The target is a bacterial DUF721 domain-containing protein, possibly just one domain of the full chain. Its site is a largely helical surface where aromatic and polar side chains lie together, and the binder is an antibody Fv. All structures and binding effects described here were computed, and none was measured.

Target: MKRKKFSIKPSQIPDIKTVLNETLKGSSLRLLLNKGVIINLFNEIINSLNPIFNSTVKVEDLNLKTKIIVVNVKNSTVKNEIFMYRSYIMNMINEKAGKKVINKIIFK

Starting Fv: VH: EVQLQQSGAELVRPGALVKLSCKASGFTSPNYIIHWVKQRPEQGLEWIGWILPGKDYTIYDPRFRGKASITADTSSNTAYLQLSSLTSEDAAVYYCATGKPGEGAGVAYWGQGTTLTVSA VL: DIQMTQSPSSLFASLGGKVTITCKASQDIENYLAWFQHKPGKGPRLLIHYASTLQPGIPSRFSGSGSGRDYSFSISNLEPEDIATYYCLQLYADSTFGGGTKLEIK

Residues are numbered sequentially along each chain, not by an antibody scheme. In the starting model, heavy-chain I33, L52, K55 and Y57 gathered around target Y85 and Y88, while heavy-chain N31 hydrogen-bonded to target Y85 and the L49 backbone. Light-chain Y32 and Y92 lay against target F83.

Round 1 combined heavy-chain E103D with light-chain Y50G and was predicted to impair binding severely. E103, in CDR-H3, had made no stable contact, and Y50, in CDR-L2, had only grazed target N80. The variant could not be placed reliably on the target. Removing a ring and shortening an acid may have disturbed the loops, but such sparse contacts do not explain the loss.

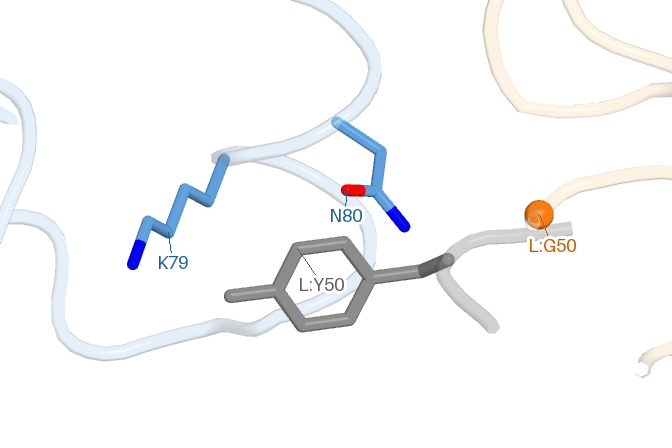
Light-chain Y50G near target K79 and N80, with the old side chain gray, the new one orange and target residues blue. Here and below, any dashes link polar atoms that lie close in one sampled model; only those that persist from model to model count as bonds in the text.

Round 2 paired heavy-chain P101K with E103D, and the pair was predicted to be very harmful. P101 had brushed target E81 and Y85 from CDR-H3. A lysine might have complemented E81, but no dependable complex emerged. Both variants carrying E103D fared badly, though it was never tested alone.

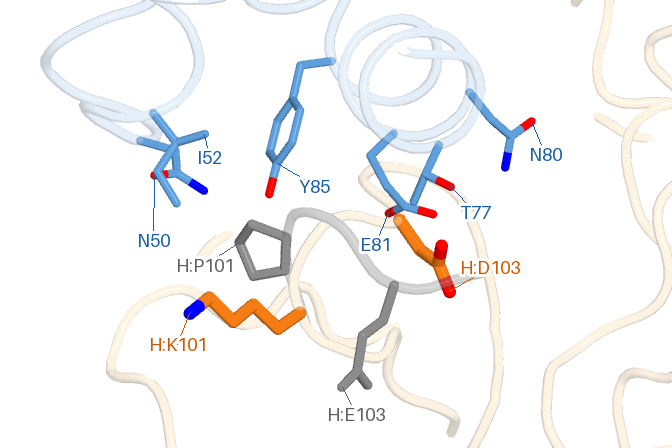
Heavy-chain P101K and E103D, laid onto the earlier pose, near target N50, E81 and Y85.

In round 3, heavy-chain G104W and A105R were inferior to the running best by the score. G104 had had no lasting contact, and A105 had just reached target M84. The variant's placement was uncertain, perhaps because two very large side chains crowded a stretch of CDR-H3 that had held the smallest.

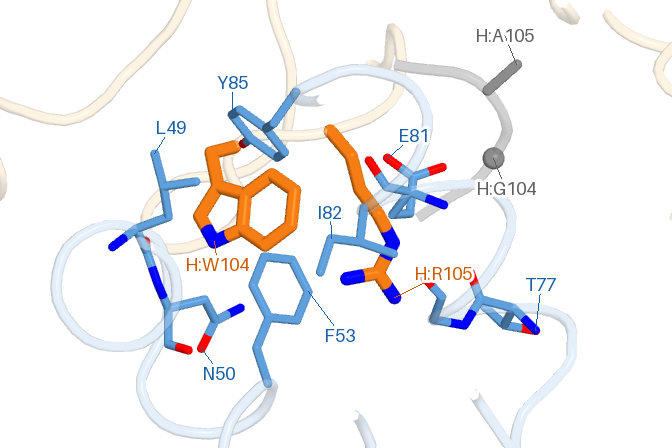
Heavy-chain G104W and A105R, laid onto the earlier pose, near target T77, E81 and Y85.

Heavy-chain K55M and P101I followed in round 4 and were predicted to impair binding greatly. K55, in CDR-H2, had rested on target Y88. Methionine offered a similar flexible chain without the charged tip, while isoleucine put a branched hydrocarbon where proline had skimmed target E81. With no trustworthy pose, the cost could not be divided between them.

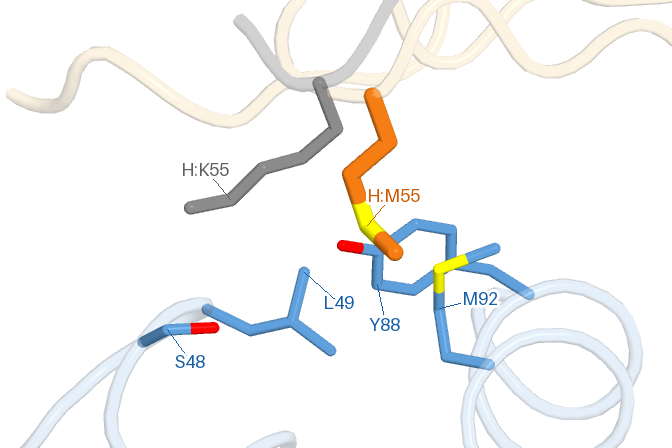
Heavy-chain K55M, laid onto the earlier pose, near target S48, L49 and Y88.

Round 5 brought heavy-chain E103G and light-chain Y32L, which together were far inferior by the score. The first stripped a side chain with no steady target partner and probably loosened CDR-H3. The second removed the CDR-L1 ring that had lain against target F83. The model found no convincing arrangement for the complex.

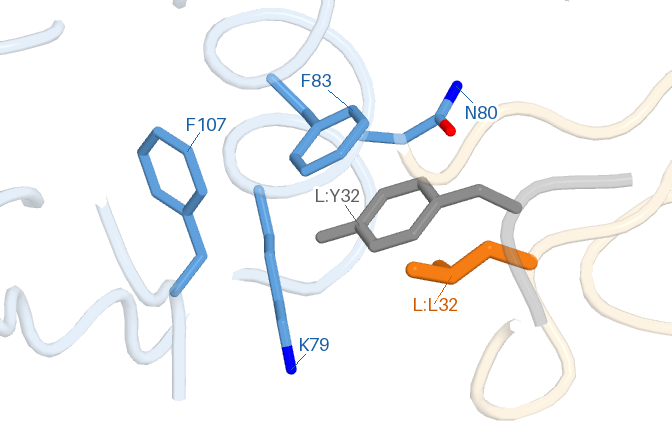
Light-chain Y32L, laid onto the earlier pose, near target N80 and F83.

For round 6, the mutations were heavy-chain I59Q and light-chain L91Y, and the prediction was that they were harmful. I59, in CDR-H2, had lightly touched target S87, as L91, in CDR-L3, had target F83. Added polarity at one or added bulk at the other may have fitted poorly, but the pose was too uncertain to tell.

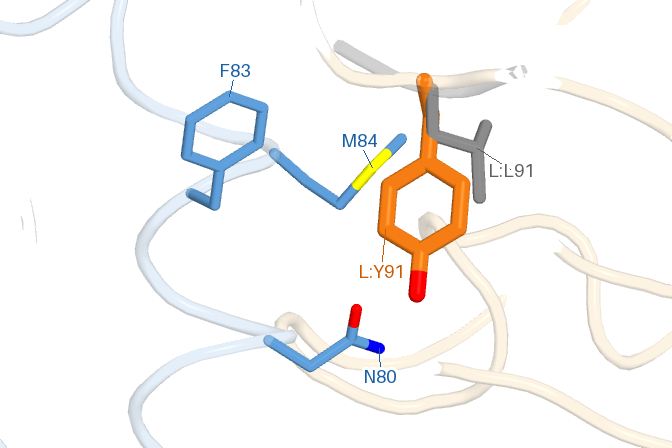
Light-chain L91Y, laid onto the earlier pose, near target N80, F83 and M84.

Round 7 joined light-chain Y32L to light-chain D94G and was predicted to be harmless, though no gain, so it was not kept. Leucine covered target F83 as tyrosine had, and CDR-L3 position 94 had no stable contact in either form. Light-chain Y50 settled against target N80, while heavy-chain Y57 lost target M92. An aromatic ring therefore seemed dispensable at light-chain 32. That cast suspicion on heavy-chain E103G in round 5, unless D94G was compensating here.

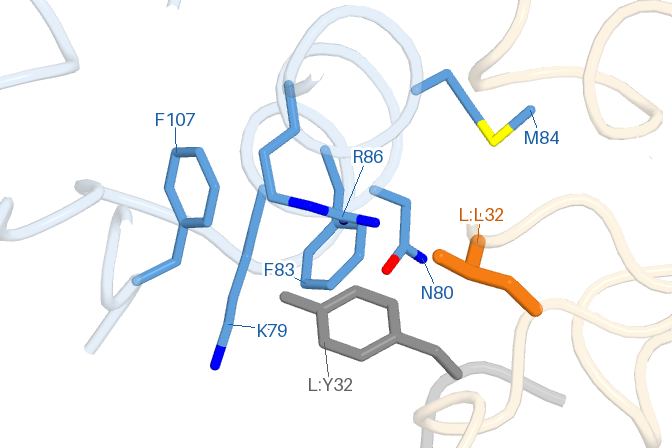
Light-chain Y32L near target N80, F83 and M84.

Heavy-chain L52F and G106S, in round 8, were predicted to be strongly harmful. L52 had fitted against both target Y85 and Y88 from CDR-H2, whereas G106 in CDR-H3 had no regular partner. No reliable pose remained. A rigid phenyl ring may have been too large for the space beside the two tyrosines, although the serine could also have contributed.

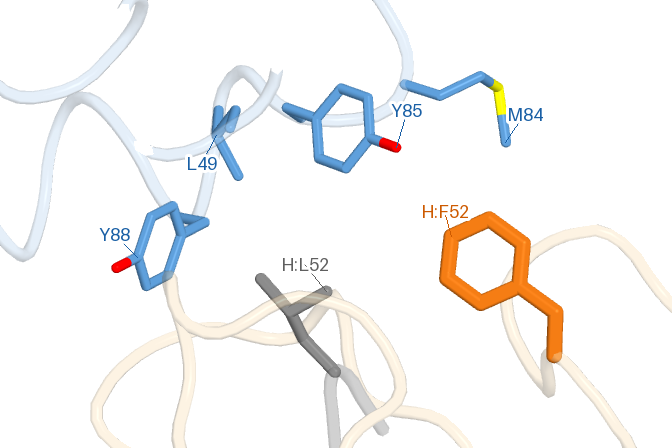
Heavy-chain L52F, laid onto the earlier pose, near target Y85 and Y88.

Round 9 tried heavy-chain I59Q with light-chain Y92V, and the variant was much inferior by the score. Y92, in CDR-L3, had leaned on target F83 and hydrogen-bonded through its backbone to target R86. Valine could keep that backbone bond in principle but would cover less of F83. The complex was unresolved, and I59Q, shared with round 6, remained a suspect too.

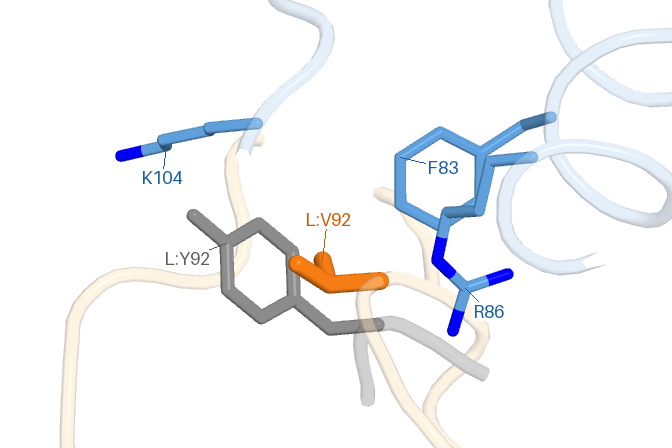
Light-chain Y92V, laid onto the earlier pose, near target F83 and R86.

In round 10, light-chain Y32M and Y50T were predicted to impair binding sharply. They removed two neighboring rings, one on target F83 and one at the edge of target N80, and left no credible pose. Since leucine had been tolerated at 32 and both substitutions of Y50 had accompanied large losses, Y50 may have mattered more than its faint contact implied.

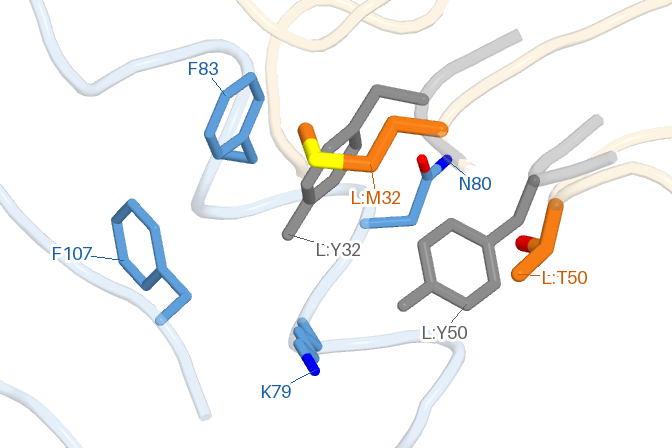
Light-chain Y32M and Y50T, laid onto the earlier pose, near target N80 and F83.

Round 11 consisted of heavy-chain G104D and the light-chain framework mutation H49Y, predicted together to be very harmful. Neither original residue had held a steady target contact, and the variant could not be positioned with confidence. An extra acid in CDR-H3 might have been repelled by target E81, but the contacts gave no direct explanation.

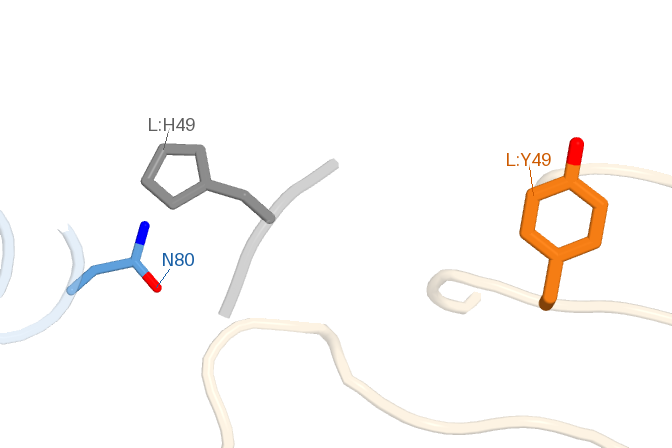
Light-chain H49Y, laid onto the earlier pose, near target N80.

With heavy-chain Y57V and G102Q, round 12 was far inferior by the score. Y57, in CDR-H2, had spread across target Y88, N91 and M92 and hydrogen-bonded to N91, a reach that valine lacks. G102 had passed close to target T77 and E81, possibly leaving little room for glutamine. Either change could have accounted for the lack of a dependable pose.

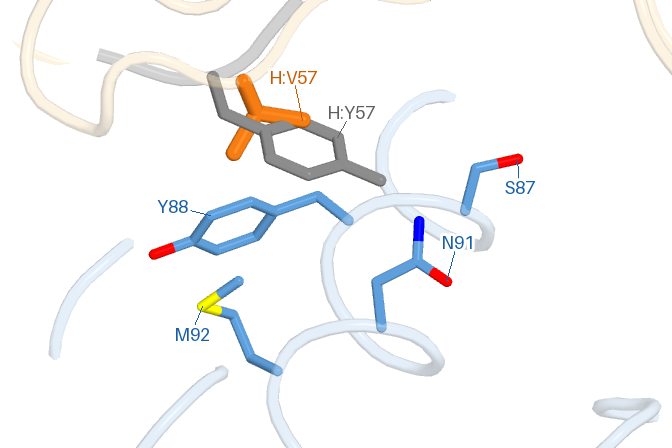
Heavy-chain Y57V, laid onto the earlier pose, near target Y88, N91 and M92.

Round 13 introduced heavy-chain K55R and G106P, which were predicted to improve binding greatly and became the running best. Arginine kept lysine's contact with target Y88 and added hydrogen bonds to the side chain and backbone of target S48, as suits a long residue with several donors. Proline met target M84, where glycine had offered nothing, and may also have stiffened CDR-H3.

The surrounding contacts shifted as well. Heavy-chain N31 closed against target L49, and the heavy-chain E103 backbone bonded to target E81. Heavy-chain Y57 gained target S87 but gave up M92 and its hydrogen bond to N91. Neither mutation could be credited alone.

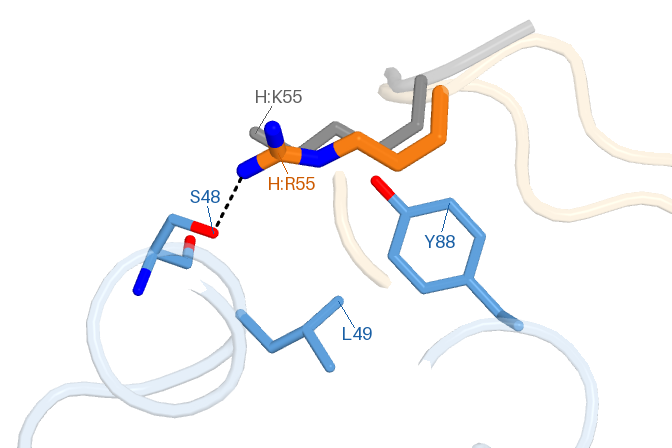
Heavy-chain K55R near target S48, L49 and Y88.

On that background, round 14 added heavy-chain G104S and light-chain D94G, which were predicted to be helpful and were carried forward. G104 had by then been bonding to target E81 through its backbone, and serine instead nestled against target T77 and N80. A small neutral residue plausibly fitted where tryptophan and aspartate had not, though those had different partners and an earlier background. Light-chain 94 still made no steady contact. Heavy-chain R55 gained a hydrogen bond to target Y88, light-chain Y32 reached target N80, and heavy-chain E103 lost its bond to E81.

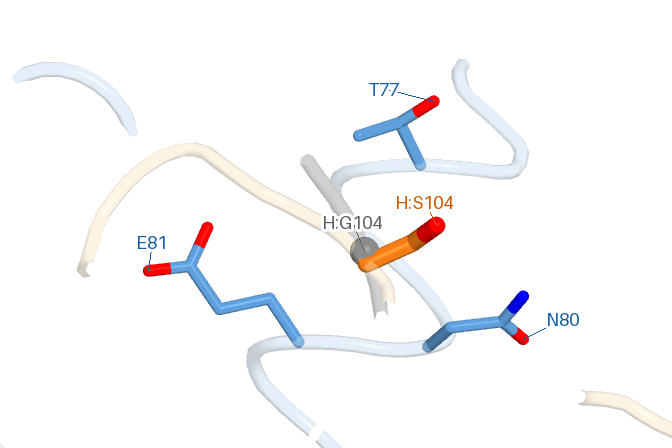
Heavy-chain G104S near target T77, N80 and E81.

Round 15, with heavy-chain Y32L and P101S, was superior by the score and became the running best in turn. In CDR-H1, leucine lightly touched target Y85, where tyrosine had had no stable contact. Serine traded proline's glancing contact with target E81 for a hydrogen bond to target N50. A short hydroxyl side chain may have suited this polar spot better than lysine or isoleucine, although none of the three was isolated.

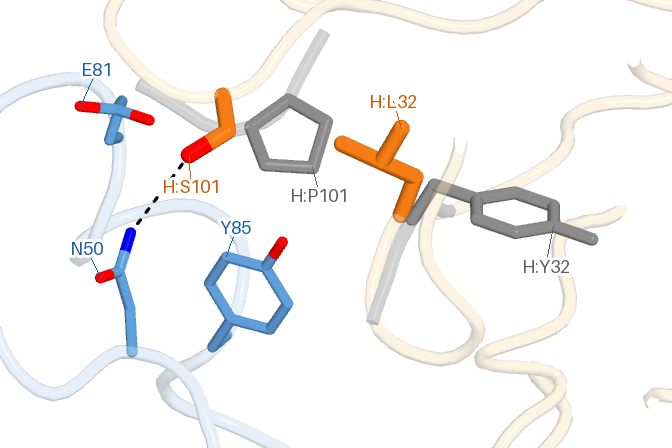
Heavy-chain P101S and Y32L near target N50, E81 and Y85.

Heavy-chain I33W and P53L, in round 16, were predicted to impair binding and were dropped. Tryptophan lay on target M84 and Y85 just as isoleucine had, and CDR-H2 position 53 stayed without a steady contact. Heavy-chain S101 gained a bond to target E81, but heavy-chain N31 lost its bonds to target Y85 and the S48 backbone, and light-chain Y32 lost target M84. The larger ring or the missing proline may have displaced these neighbors.

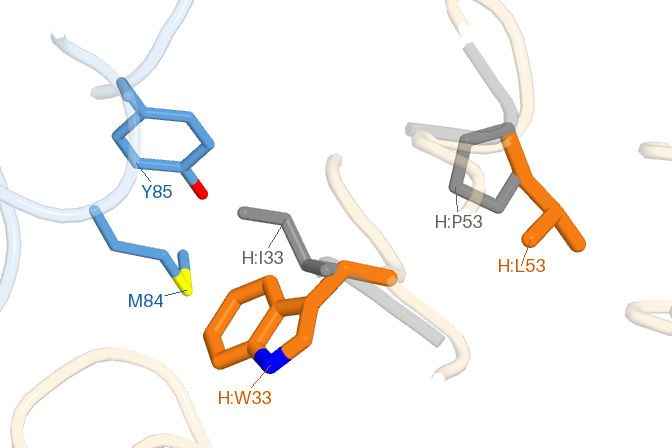
Heavy-chain I33W and P53L near target M84 and Y85.

The best design overall was that of round 15, carrying heavy-chain Y32L, K55R, P101S, G104S and G106P with light-chain D94G. It was far superior to the start by the score, and its interface was predicted with confidence.

Final Fv: VH: EVQLQQSGAELVRPGALVKLSCKASGFTSPNLIIHWVKQRPEQGLEWIGWILPGRDYTIYDPRFRGKASITADTSSNTAYLQLSSLTSEDAAVYYCATGKSGESAPVAYWGQGTTLTVSA VL: DIQMTQSPSSLFASLGGKVTITCKASQDIENYLAWFQHKPGKGPRLLIHYASTLQPGIPSRFSGSGSGRDYSFSISNLEPEDIATYYCLQLYAGSTFGGGTKLEIK

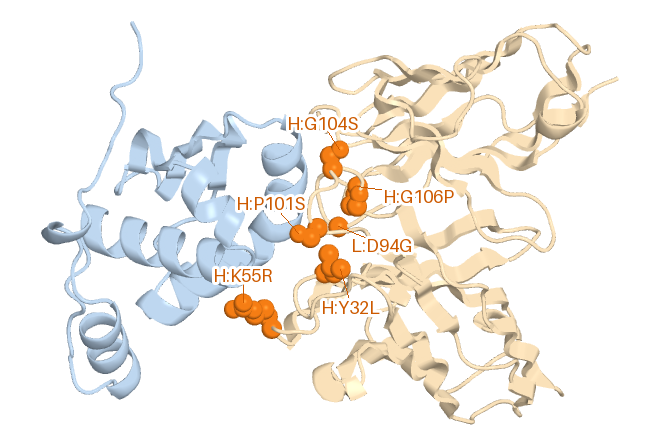
The final complex, with the target pale blue, the binder pale orange and side chains that differ from the start as orange spheres.

The predictions favored a binder that covered target F83, M84, Y85 and Y88 with closely fitted hydrophobic side chains. These were aliphatic residues at heavy-chain 33 and 52, proline at heavy-chain 106, leucine at light-chain 91, and tyrosines at heavy-chain 57 and light-chain 92. Light-chain 32 accepted tyrosine or, in one pairing, leucine. Around that core, the models favored hydrogen bonds from heavy-chain N31 and R55 toward target S48 and L49, and light-chain Y50 against target N80. In CDR-H3 they favored small residues: S101 for target N50, G102 for E81, and S104 for T77 and N80.

The changes to avoid, by these predictions, were added bulk at heavy-chain 33 or 52, large or charged replacements at heavy-chain 101, 102, 104 and 105, and loss of the tyrosines at heavy-chain 57 or light-chain 50 and 92. Changes to heavy-chain E103 and I59 also appeared only in poorer variants. Because every round changed two residues, each of these preferences remained an inference from pairs.